Designing an antibody Fv against an adenylate-forming enzyme

Our target is a class I adenylate-forming enzyme family protein from Actinomycetes, possibly just one domain of it.

Its sequence is: TKDADGYYTIVDRKKDLIIRGGYNVYPREVEEILYQHPAVAEAAVIGIQHAELGEEVGAAVALKPGAEVDPEELKNFVRDRLAAYKYPRSVWLVDALPKGPTGKILRRKVERSE

We start from this antibody Fv: VH: DVQLQESGPSLVKPSQTLSLTCSVTGDSISYGFWSWIRKFPGNRLEYMGYVDEDGNKFYNPSLKSRISITRDTSKNQYYLDLNSVTTEDTATYYCANSNGLYWGQGTLVTVSA VL: DIVLTQSPATLSVTPGNSVSLSCRASQSVKDNLHWYQQKSHESPRLLIKYASERMSGIPSRFRGRGRGTRFRLSINSVETEDFGMYFCQQDHNKSPTFGGGTKLEIK

This is the structural model for those sequences.
């Protein structure tokens, strides 16, 4: 674990890391790519329990008003821009993402609706 | 135990198609990523491409017009086809699993008239 | 399209001494940088994933560090079984690439 040099790594930061079949996937990295898509208003990337992989990458996405996009297009958008294990295999559209009192998206409250 | 084994010809003539098979035991190729990588004389490695669990493929742009990677999940095998080979394609070809933990032994393919 | 430049190309060392191998990326790969060892007539072996995570069974004398564009692999007290080729590899985007390699050889 730690820390002769005064800097440390917190080993149990599970909310900030998805481990997909031994690969590290950071939800924020995937979310940043999704925000580059012109139809996307909000996105939250989460780990989904998976029998073979431990976790799979999923994304809840709220679109901009009037926008329409196939979830497959959003998957491909990330696939074209990040390593192949990072793109979400499940993408579902939502009206709004859960938020805390400050207006920040509460990733831990996002639930798969599929 | 996961094992990968390359098979195919060791000698291919210029302009022909190089075709290799990777046979996988101990894991299903229906999950993860399954890659082809080659090592040239002079010890340079080149990542050629992969097939993912959804059947989507990535090909190295330097090979894009010549390379095809396919799979047969019922046989738990995946394949490399490299078209229009030249002597510059002489290399040791490896198959490897999705997290780099398991590699085949490698097969030397010589392209020569 | 992300170029990884490894230096030096060859590193000669007397067993027992320590070495440091460099890998520089043409653009940030964050921590998506992995180190492989390849000995003569063997397949590559993954040593370090994600810049600093040593794989199971890899001796503690191997240590990786770095983030972004600059990465190093250190080998403390080199042993005779350590000689061979070392490659860095990135998978930050959909196009994985390898560095050109560093040959570690006996001095």
């Amino acid at each position: 674990t730690k820390d002769a040099d005064g800097y440390y790594t917190i080993v149990d930061r599970k909310k900030d890391l998805i481990i997909r079949g031994g690969y590290n996937v950071y939800p924020r990295e995937v979310e940043e790519i999704l925000y580059q898509h012109p139809a996307v208003a909000e996105a939250a990337v989460i780990g989904i329990q998976h029998a073979e992989l431990g976790e799979e990458v999923g994304a809840a996405v709220a679109l901009k008003p009037g926008a329409e996009v196939d979830p497959e297009e959003l998957k491909n958008f990330v696939r074209d821009r990040l390593a192949a294990y990072k793109y979400p295999r499940s993408v579902w559209l939502v009206d709004a993402l859960p938020k805390g009192p400050t207006g920040k998206i509460l990733r831990r409250k996002v639930e798969r609706s599929e | 135990d996961v094992q990968l084994q390359e098979s195919g010809p060791s000698l291919v003539k210029p302009s022909q198609t190089l075709s290799l098979t990777c046979s996988v035991t101990g894991d299903s190729i229906s999950y993860g990523f399954w890659s082809w990588i080659r090592k040239f004389p002079g010890n340079r490695l080149e990542y050629m491409g992969y097939v993912d669990e959804d059947g989507n493929k990535f090909y190295n742009p330097s090979l894009k017009s010549r390379i095809s990677i396919t799979r047969d999940t019922s046989k738990n095998q995946y394949y490399l086809d490299l078209n229009s080979v030249t002597t510059e394609d002489t290399a040791t070809y490896y198959c490897a699993n999705s997290n780099g933990l398991y590699w085949g032994q490698g097969t030397l393919v010589t392209v020569s008239a | 399209d992300i170029v990884l430049t490894q230096s030096p190309a060859t590193l000669s060392v007397t067993p027992g001494n320590s070495v440091s191998l460099s890998c520089r990326a043409s653009q940030s790969v964050k921590d998506n940088l992995h180190w492989y060892q390849q000995k003569s007539h063997e397949s590559p072996r993954l040593l370090i994933k994600y810049a600093s995570e040593r794989m199971s069974g890899i001796p503690s004398r191997f240590r990786g560090r770095g983030r972004g564009t600059r990465f190093r692999l250190s080998i403390n007290s080199v042993e005779t079984e350590d000689f061979g080729m070392y490659f860095c590899q990135q998978d930050h985007n959909k196009s994985p690439t390898f560095g050109g390699g560093t040959k570690l050889e006996i001095k």

The site combines a strand and loop stretch from Arg20 to Tyr26 with a partly helical stretch from Arg79 to Arg89, flanked by Glu29, His50 and Glu52. Numbering runs sequentially along each chain. Antibody residues are marked heavy or light, and unmarked residues belong to the target.

Every structure and every effect on binding here is computed, not measured. Each candidate is built on the reference, the best design so far, and its substitutions are carried forward only if it does better.

We begin with light Asn32→Tyr, and judged against the reference, its predicted hold on the target is firmer. In CDR-L1, the asparagine hydrogen-bonds to Tyr85 and Lys86. The tyrosine instead packs against both, adds Asn24 and Tyr26, and hydrogen-bonds to the Asn24 backbone. Nearby, light Asp91, His92 and Lys94 gain contacts too. The larger ring probably helps by bridging the two stretches of the site. This becomes the reference.

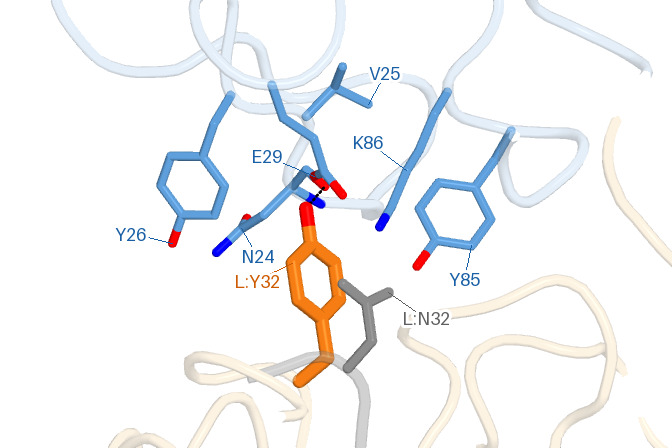
Light Asn32→Tyr beside target Asn24, Tyr26, Tyr85 and Lys86, with the old side chain gray, the new one orange and the target blue. The close-ups each come from a single predicted structure, whose polar contacts are dashed; the text counts only contacts that most of the models share.

For binding, heavy Phe33→Ile is predicted to be about neutral. This CDR-H1 ring lies against Tyr23, Ala84 and Tyr85, and isoleucine keeps Ala84 and Tyr85. Heavy Asp52 and Ser98 gain hydrogen bonds to Tyr87 and Tyr23, respectively, while light Tyr32 loses its packing on Asn24. A smaller hydrophobic side chain seems adequate, but we keep phenylalanine.

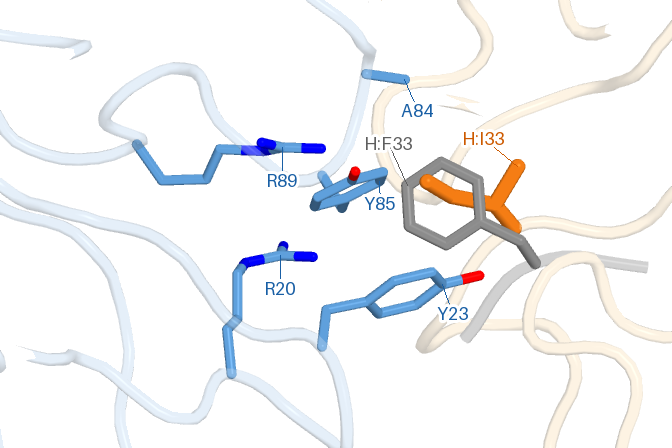
Heavy Phe33→Ile with target Tyr23, Ala84 and Tyr85.

Heavy Asn56→Ser comes out as strongly affinity-reducing in the prediction. The CDR-H2 asparagine hydrogen-bonds to Tyr87. Serine is shorter and may not fill the same space, but the candidate has no reliable pose in which to check.

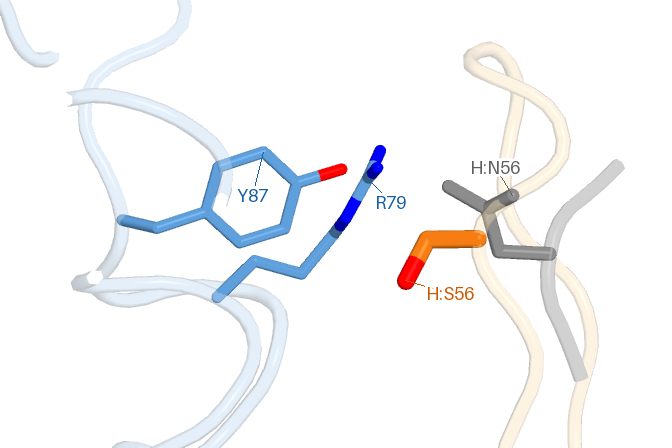
Heavy Asn56→Ser with target Arg79 and Tyr87.

Should we make light Lys94→Arg, recognition is expected to deteriorate sharply. The CDR-L3 lysine packs against Asp80 and Leu82, and with arginine the complex cannot be modelled confidently. The charge is unchanged, so the broader guanidinium group may be the difficulty.

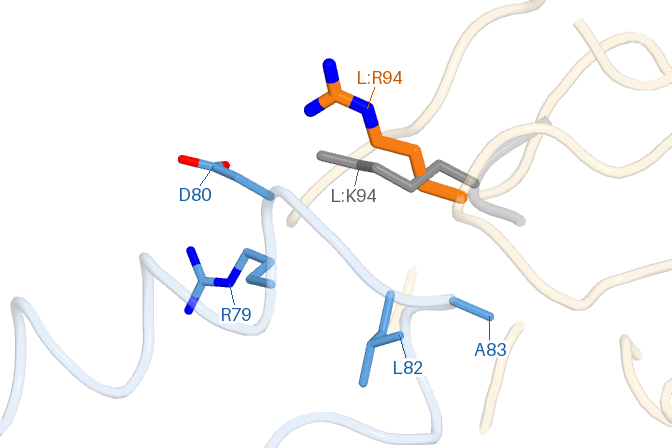
Light Lys94→Arg with target Asp80 and Leu82.

With heavy Asn56→Val + light Asn93→Leu, the predicted hold is looser than the reference's. Valine cannot make the side-chain hydrogen bond to Tyr87, and leucine replaces a CDR-L3 residue that only grazes Ala83. The pose is uncertain, and we cannot divide the blame.

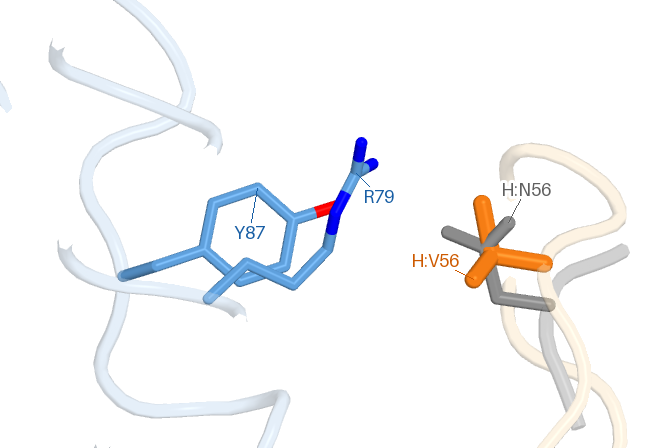
Heavy Asn56→Val with target Arg79 and Tyr87.

Light Tyr32→Glu + light Glu53→His is computed to be highly detrimental, leaving no dependable pose. Light Glu53, in CDR-L2, only brushes Asn24, whereas light Tyr32 spans Asn24, Tyr26, Tyr85 and Lys86. Losing the ring is the likelier cause, though the pair does not isolate it.

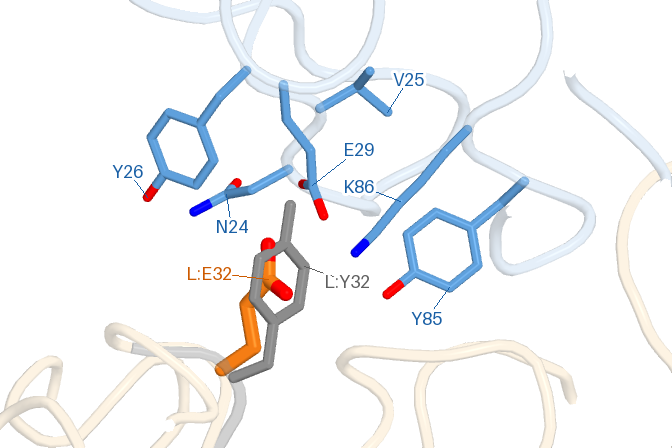
Light Tyr32→Glu, laid onto the earlier design's pose, with target Asn24, Tyr26, Tyr85 and Lys86.

We can label heavy Glu53→Trp + light Tyr32→Ser as strongly affinity-reducing, by prediction. The CDR-H2 glutamate forms salt bridges with Arg20 and Arg89, which tryptophan cannot do, and serine is too small to cover what the tyrosine covers. Either loss could explain why no convincing complex emerges.

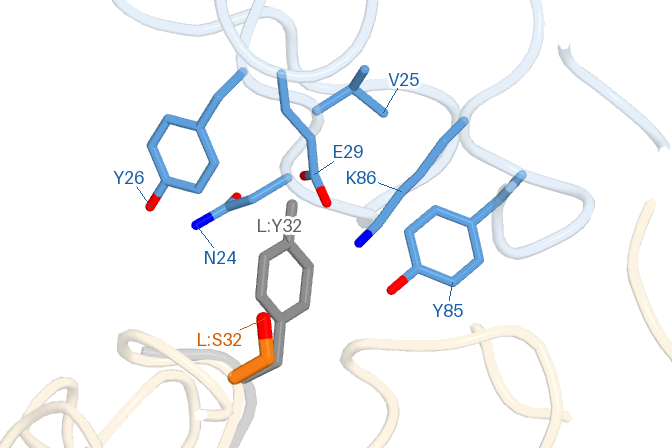
Light Tyr32→Ser, laid onto the earlier design's pose, with target Asn24, Tyr26, Tyr85 and Lys86.

If we make light His92→Gln, modelled recognition falls off steeply. This CDR-L3 histidine hydrogen-bonds to Lys86 through both backbone and side chain. Glutamine can form hydrogen bonds too, yet gives no trustworthy pose, so the ring's particular geometry may matter.

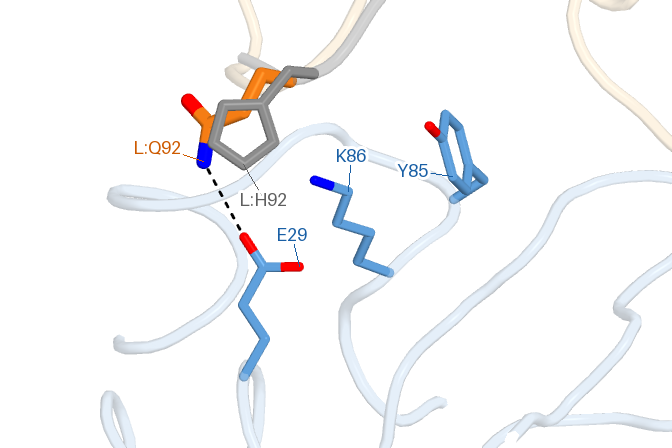
Light His92→Gln with target Glu29, Tyr85 and Lys86.

Against the reference, heavy Asn56→Tyr has a far looser predicted hold. A bulky ring replaces the small amide bonded to Tyr87, and the pose becomes unreliable. Together with serine, this suggests a position that is particular about size and shape.

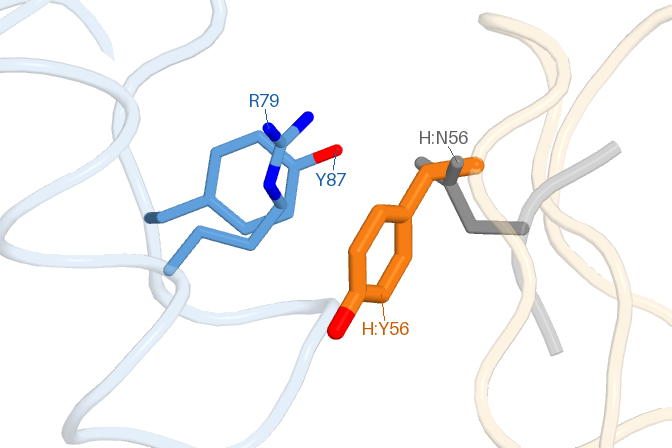
Heavy Asn56→Tyr with target Arg79 and Tyr87.

For binding, heavy Asn99→Leu is predicted to be very detrimental. The CDR-H3 asparagine rests against Tyr23 and hydrogen-bonds to it through its own backbone. Leucine is similar in size but yields no credible pose, so this spot may need a polar side chain.

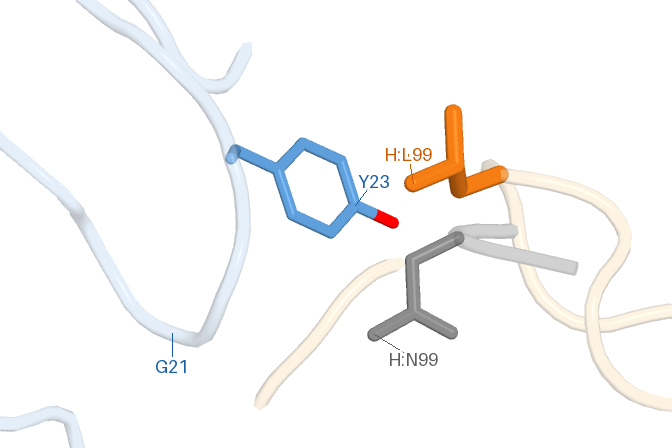
Heavy Asn99→Leu with target Gly21 and Tyr23.

The computed verdict on light Asp91→Thr + light Asn93→Phe is affinity-reducing. In CDR-L3, the aspartate's backbone hydrogen-bonds to Tyr85, while the asparagine hardly meets Ala83. Branching or added bulk might disturb the loop, but without a clear pose the contacts do not explain the loss.

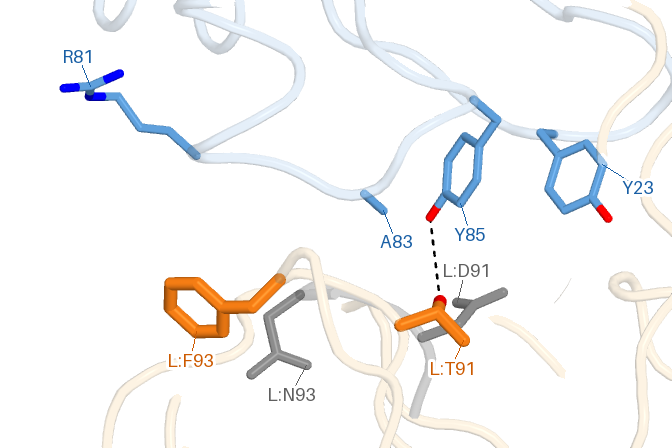
Light Asp91→Thr + light Asn93→Phe with target Ala83 and Tyr85.

Should heavy Phe33→Pro be made, recognition is expected to deteriorate badly. The ring that covers Tyr23, Ala84 and Tyr85 is gone, and no secure pose remains. Unlike isoleucine, proline constrains the backbone and has little reach, and either could be responsible.

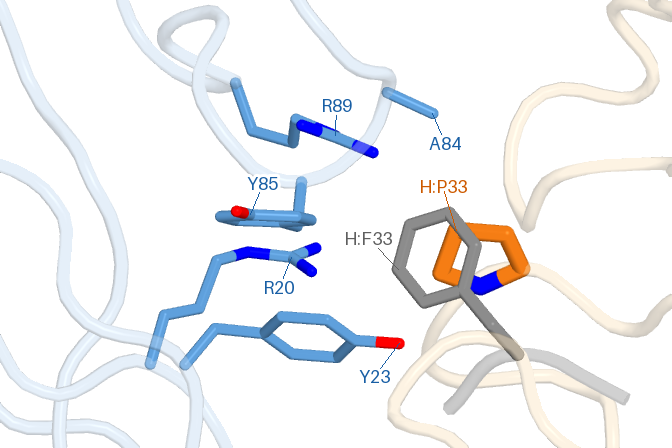
Heavy Phe33→Pro with target Tyr23, Ala84 and Tyr85.

Heavy Tyr31→Ser + light Glu53→Ile has a looser modelled hold than the reference. The CDR-H1 tyrosine packs against Glu52, and the glutamate sits at the fringe by Asn24. Serine offers less packing surface and isoleucine removes a charge, but the pose is doubtful and their effects cannot be separated.

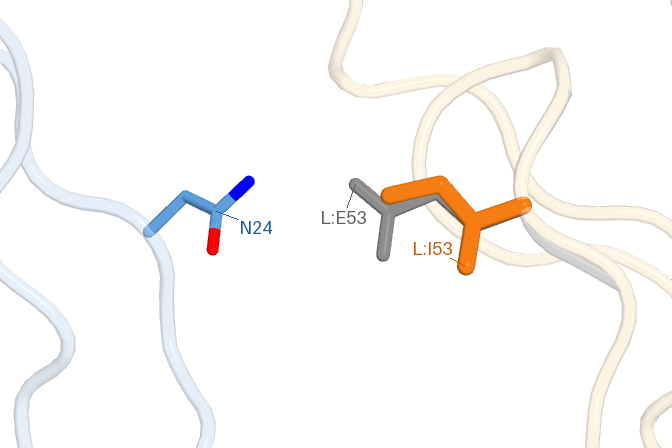
Light Glu53→Ile, laid onto the earlier design's pose, with target Asn24.

Heavy Glu53→Asp + heavy Asn99→Gln is predicted to be highly beneficial. The glutamate pairs with Arg20 and Arg89 but also lies close to the like-charged Glu56. The shorter aspartate keeps the salt bridges without that close approach. The longer glutamine gives up the backbone bond to Tyr23, hydrogen-bonds to the Gly21 backbone, and packs against Gly22 and Tyr23.

Less repulsion and better reach are both plausible reasons, and we cannot credit either substitution alone. Heavy Asn56 loses its bond to Tyr87 here, so that bond appears dispensable. Both substitutions join light Tyr32 in the new reference.

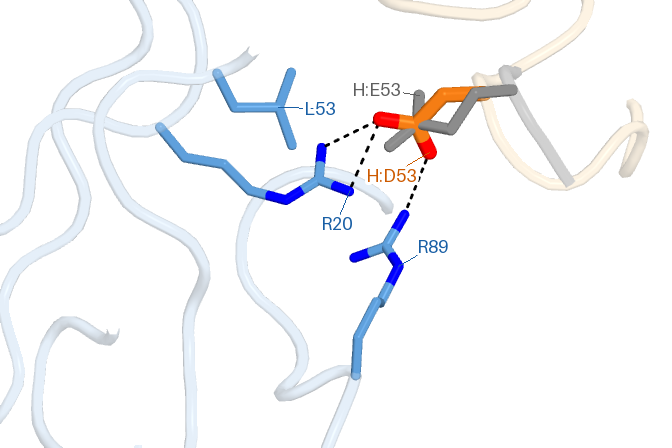
Heavy Glu53→Asp with target Arg20, Leu53 and Arg89.

On this background we revisit heavy Asn56→Tyr, and the prediction is strongly affinity-reducing. The asparagine now only skims Arg79 and Tyr87, whereas tyrosine packs against Arg79 and Ala84, and heavy Asp52 gains a salt bridge to Arg89. However, light Lys94 loses the hydrogen bond it makes to the Arg79 backbone in the reference. The ring may disturb this corner despite adding contacts.

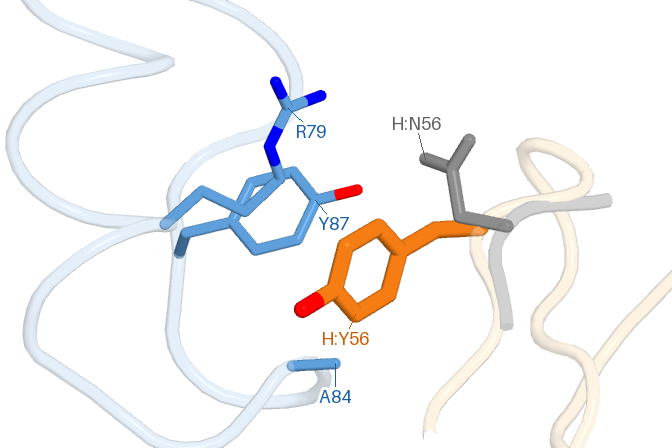
Heavy Asn56→Tyr with target Arg79, Ala84 and Tyr87.

Should we make heavy Tyr31→Leu, recognition is expected to continue essentially unaltered. In the current reference, tyrosine touches His50 and Glu52, and leucine keeps only Glu52. The His50 contact seems to contribute little. Tyrosine stays.

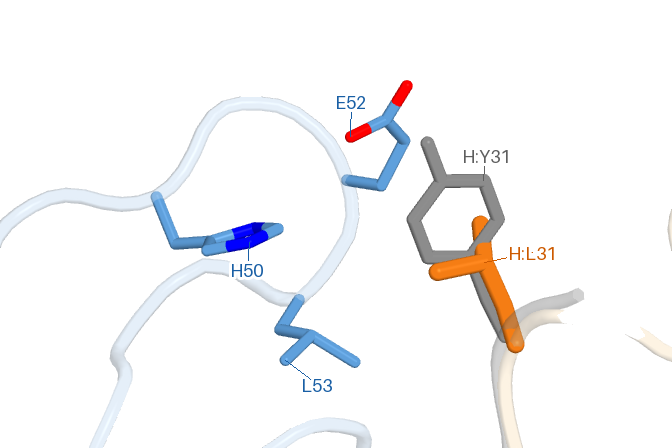
Heavy Tyr31→Leu with target His50, Glu52 and Leu53.

With light Asn93→Thr, the predicted hold is neither firmer nor looser. Both small polar side chains only just reach Ala83, so there is probably little to gain or lose. We keep asparagine.

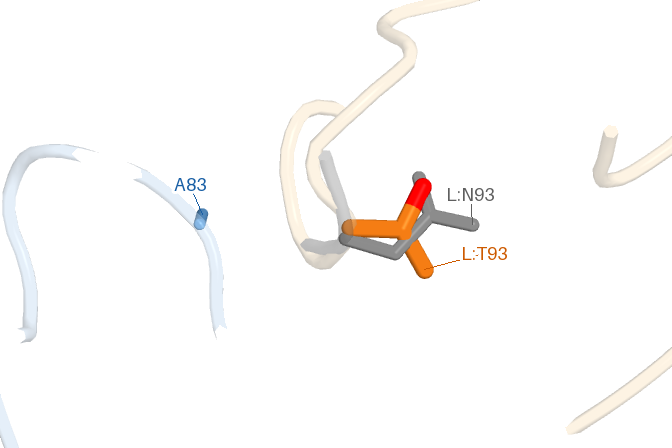
Light Asn93→Thr with target Ala83.

For binding, heavy Phe33→Tyr is computed to be severely detrimental. The ring still packs against Tyr23, Ala84 and Tyr85. Elsewhere, heavy Asn56 regains its bond to Tyr87 and light Lys94 packs against Asp80, but heavy Gln99 loses Gly22 and light Lys94 loses the Arg79 backbone. The hydroxyl may sit poorly where a hydrophobic side chain serves, though the contacts alone do not explain so large a drop.

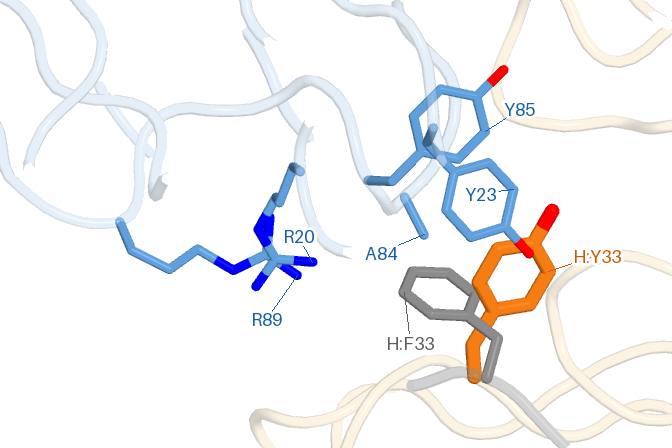
Heavy Phe33→Tyr with target Tyr23, Ala84 and Tyr85.

The best design overall is therefore light Asn32→Tyr + heavy Glu53→Asp + heavy Asn99→Gln. Its predicted binding is far better than at the start, with moderate confidence in the modelled interface.

Its sequence is: VH: DVQLQESGPSLVKPSQTLSLTCSVTGDSISYGFWSWIRKFPGNRLEYMGYVDDDGNKFYNPSLKSRISITRDTSKNQYYLDLNSVTTEDTATYYCANSQGLYWGQGTLVTVSA VL: DIVLTQSPATLSVTPGNSVSLSCRASQSVKDYLHWYQQKSHESPRLLIKYASERMSGIPSRFRGRGRGTRFRLSINSVETEDFGMYFCQQDHNKSPTFGGGTKLEIK

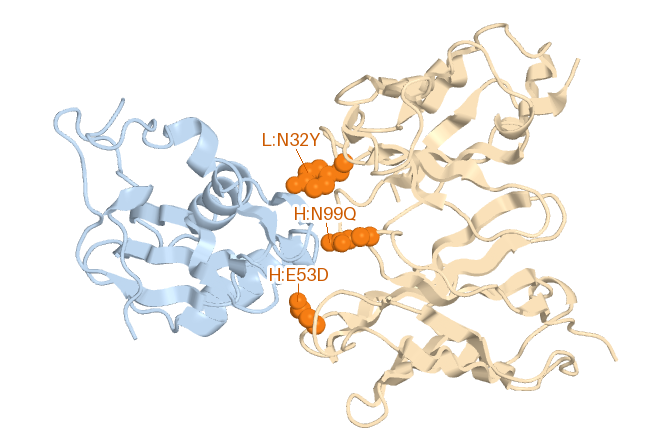
The whole final complex, with the target pale blue, the antibody pale orange and the side chains that differ from the start as orange spheres.

So what does this target want? The predictions favor a tyrosine at light 32, bridging Asn24 and Tyr26 to Tyr85 and Lys86, and a hydrophobic phenylalanine or isoleucine at heavy 33, over Ala84 and Tyr85. They favor, as a pair, a short acid at heavy 53 facing Arg20 and Arg89 and a glutamine at heavy 99 reaching the Gly21 backbone. Heavy Asp54 against Tyr87 and Arg89, light Lys30 against Glu29 and light Asp31 against Tyr26 also support the modelled interface, although none is varied here.

The predictions also favor keeping heavy Asn56, light His92 and light Lys94, where even modest changes are costly. There is some freedom at the edges, with leucine tolerated at heavy 31 and threonine at light 93. They argue against proline or tyrosine at heavy 33, serine or tyrosine at heavy 56, and leucine at heavy 99, and against assuming that added contacts mean a better fit.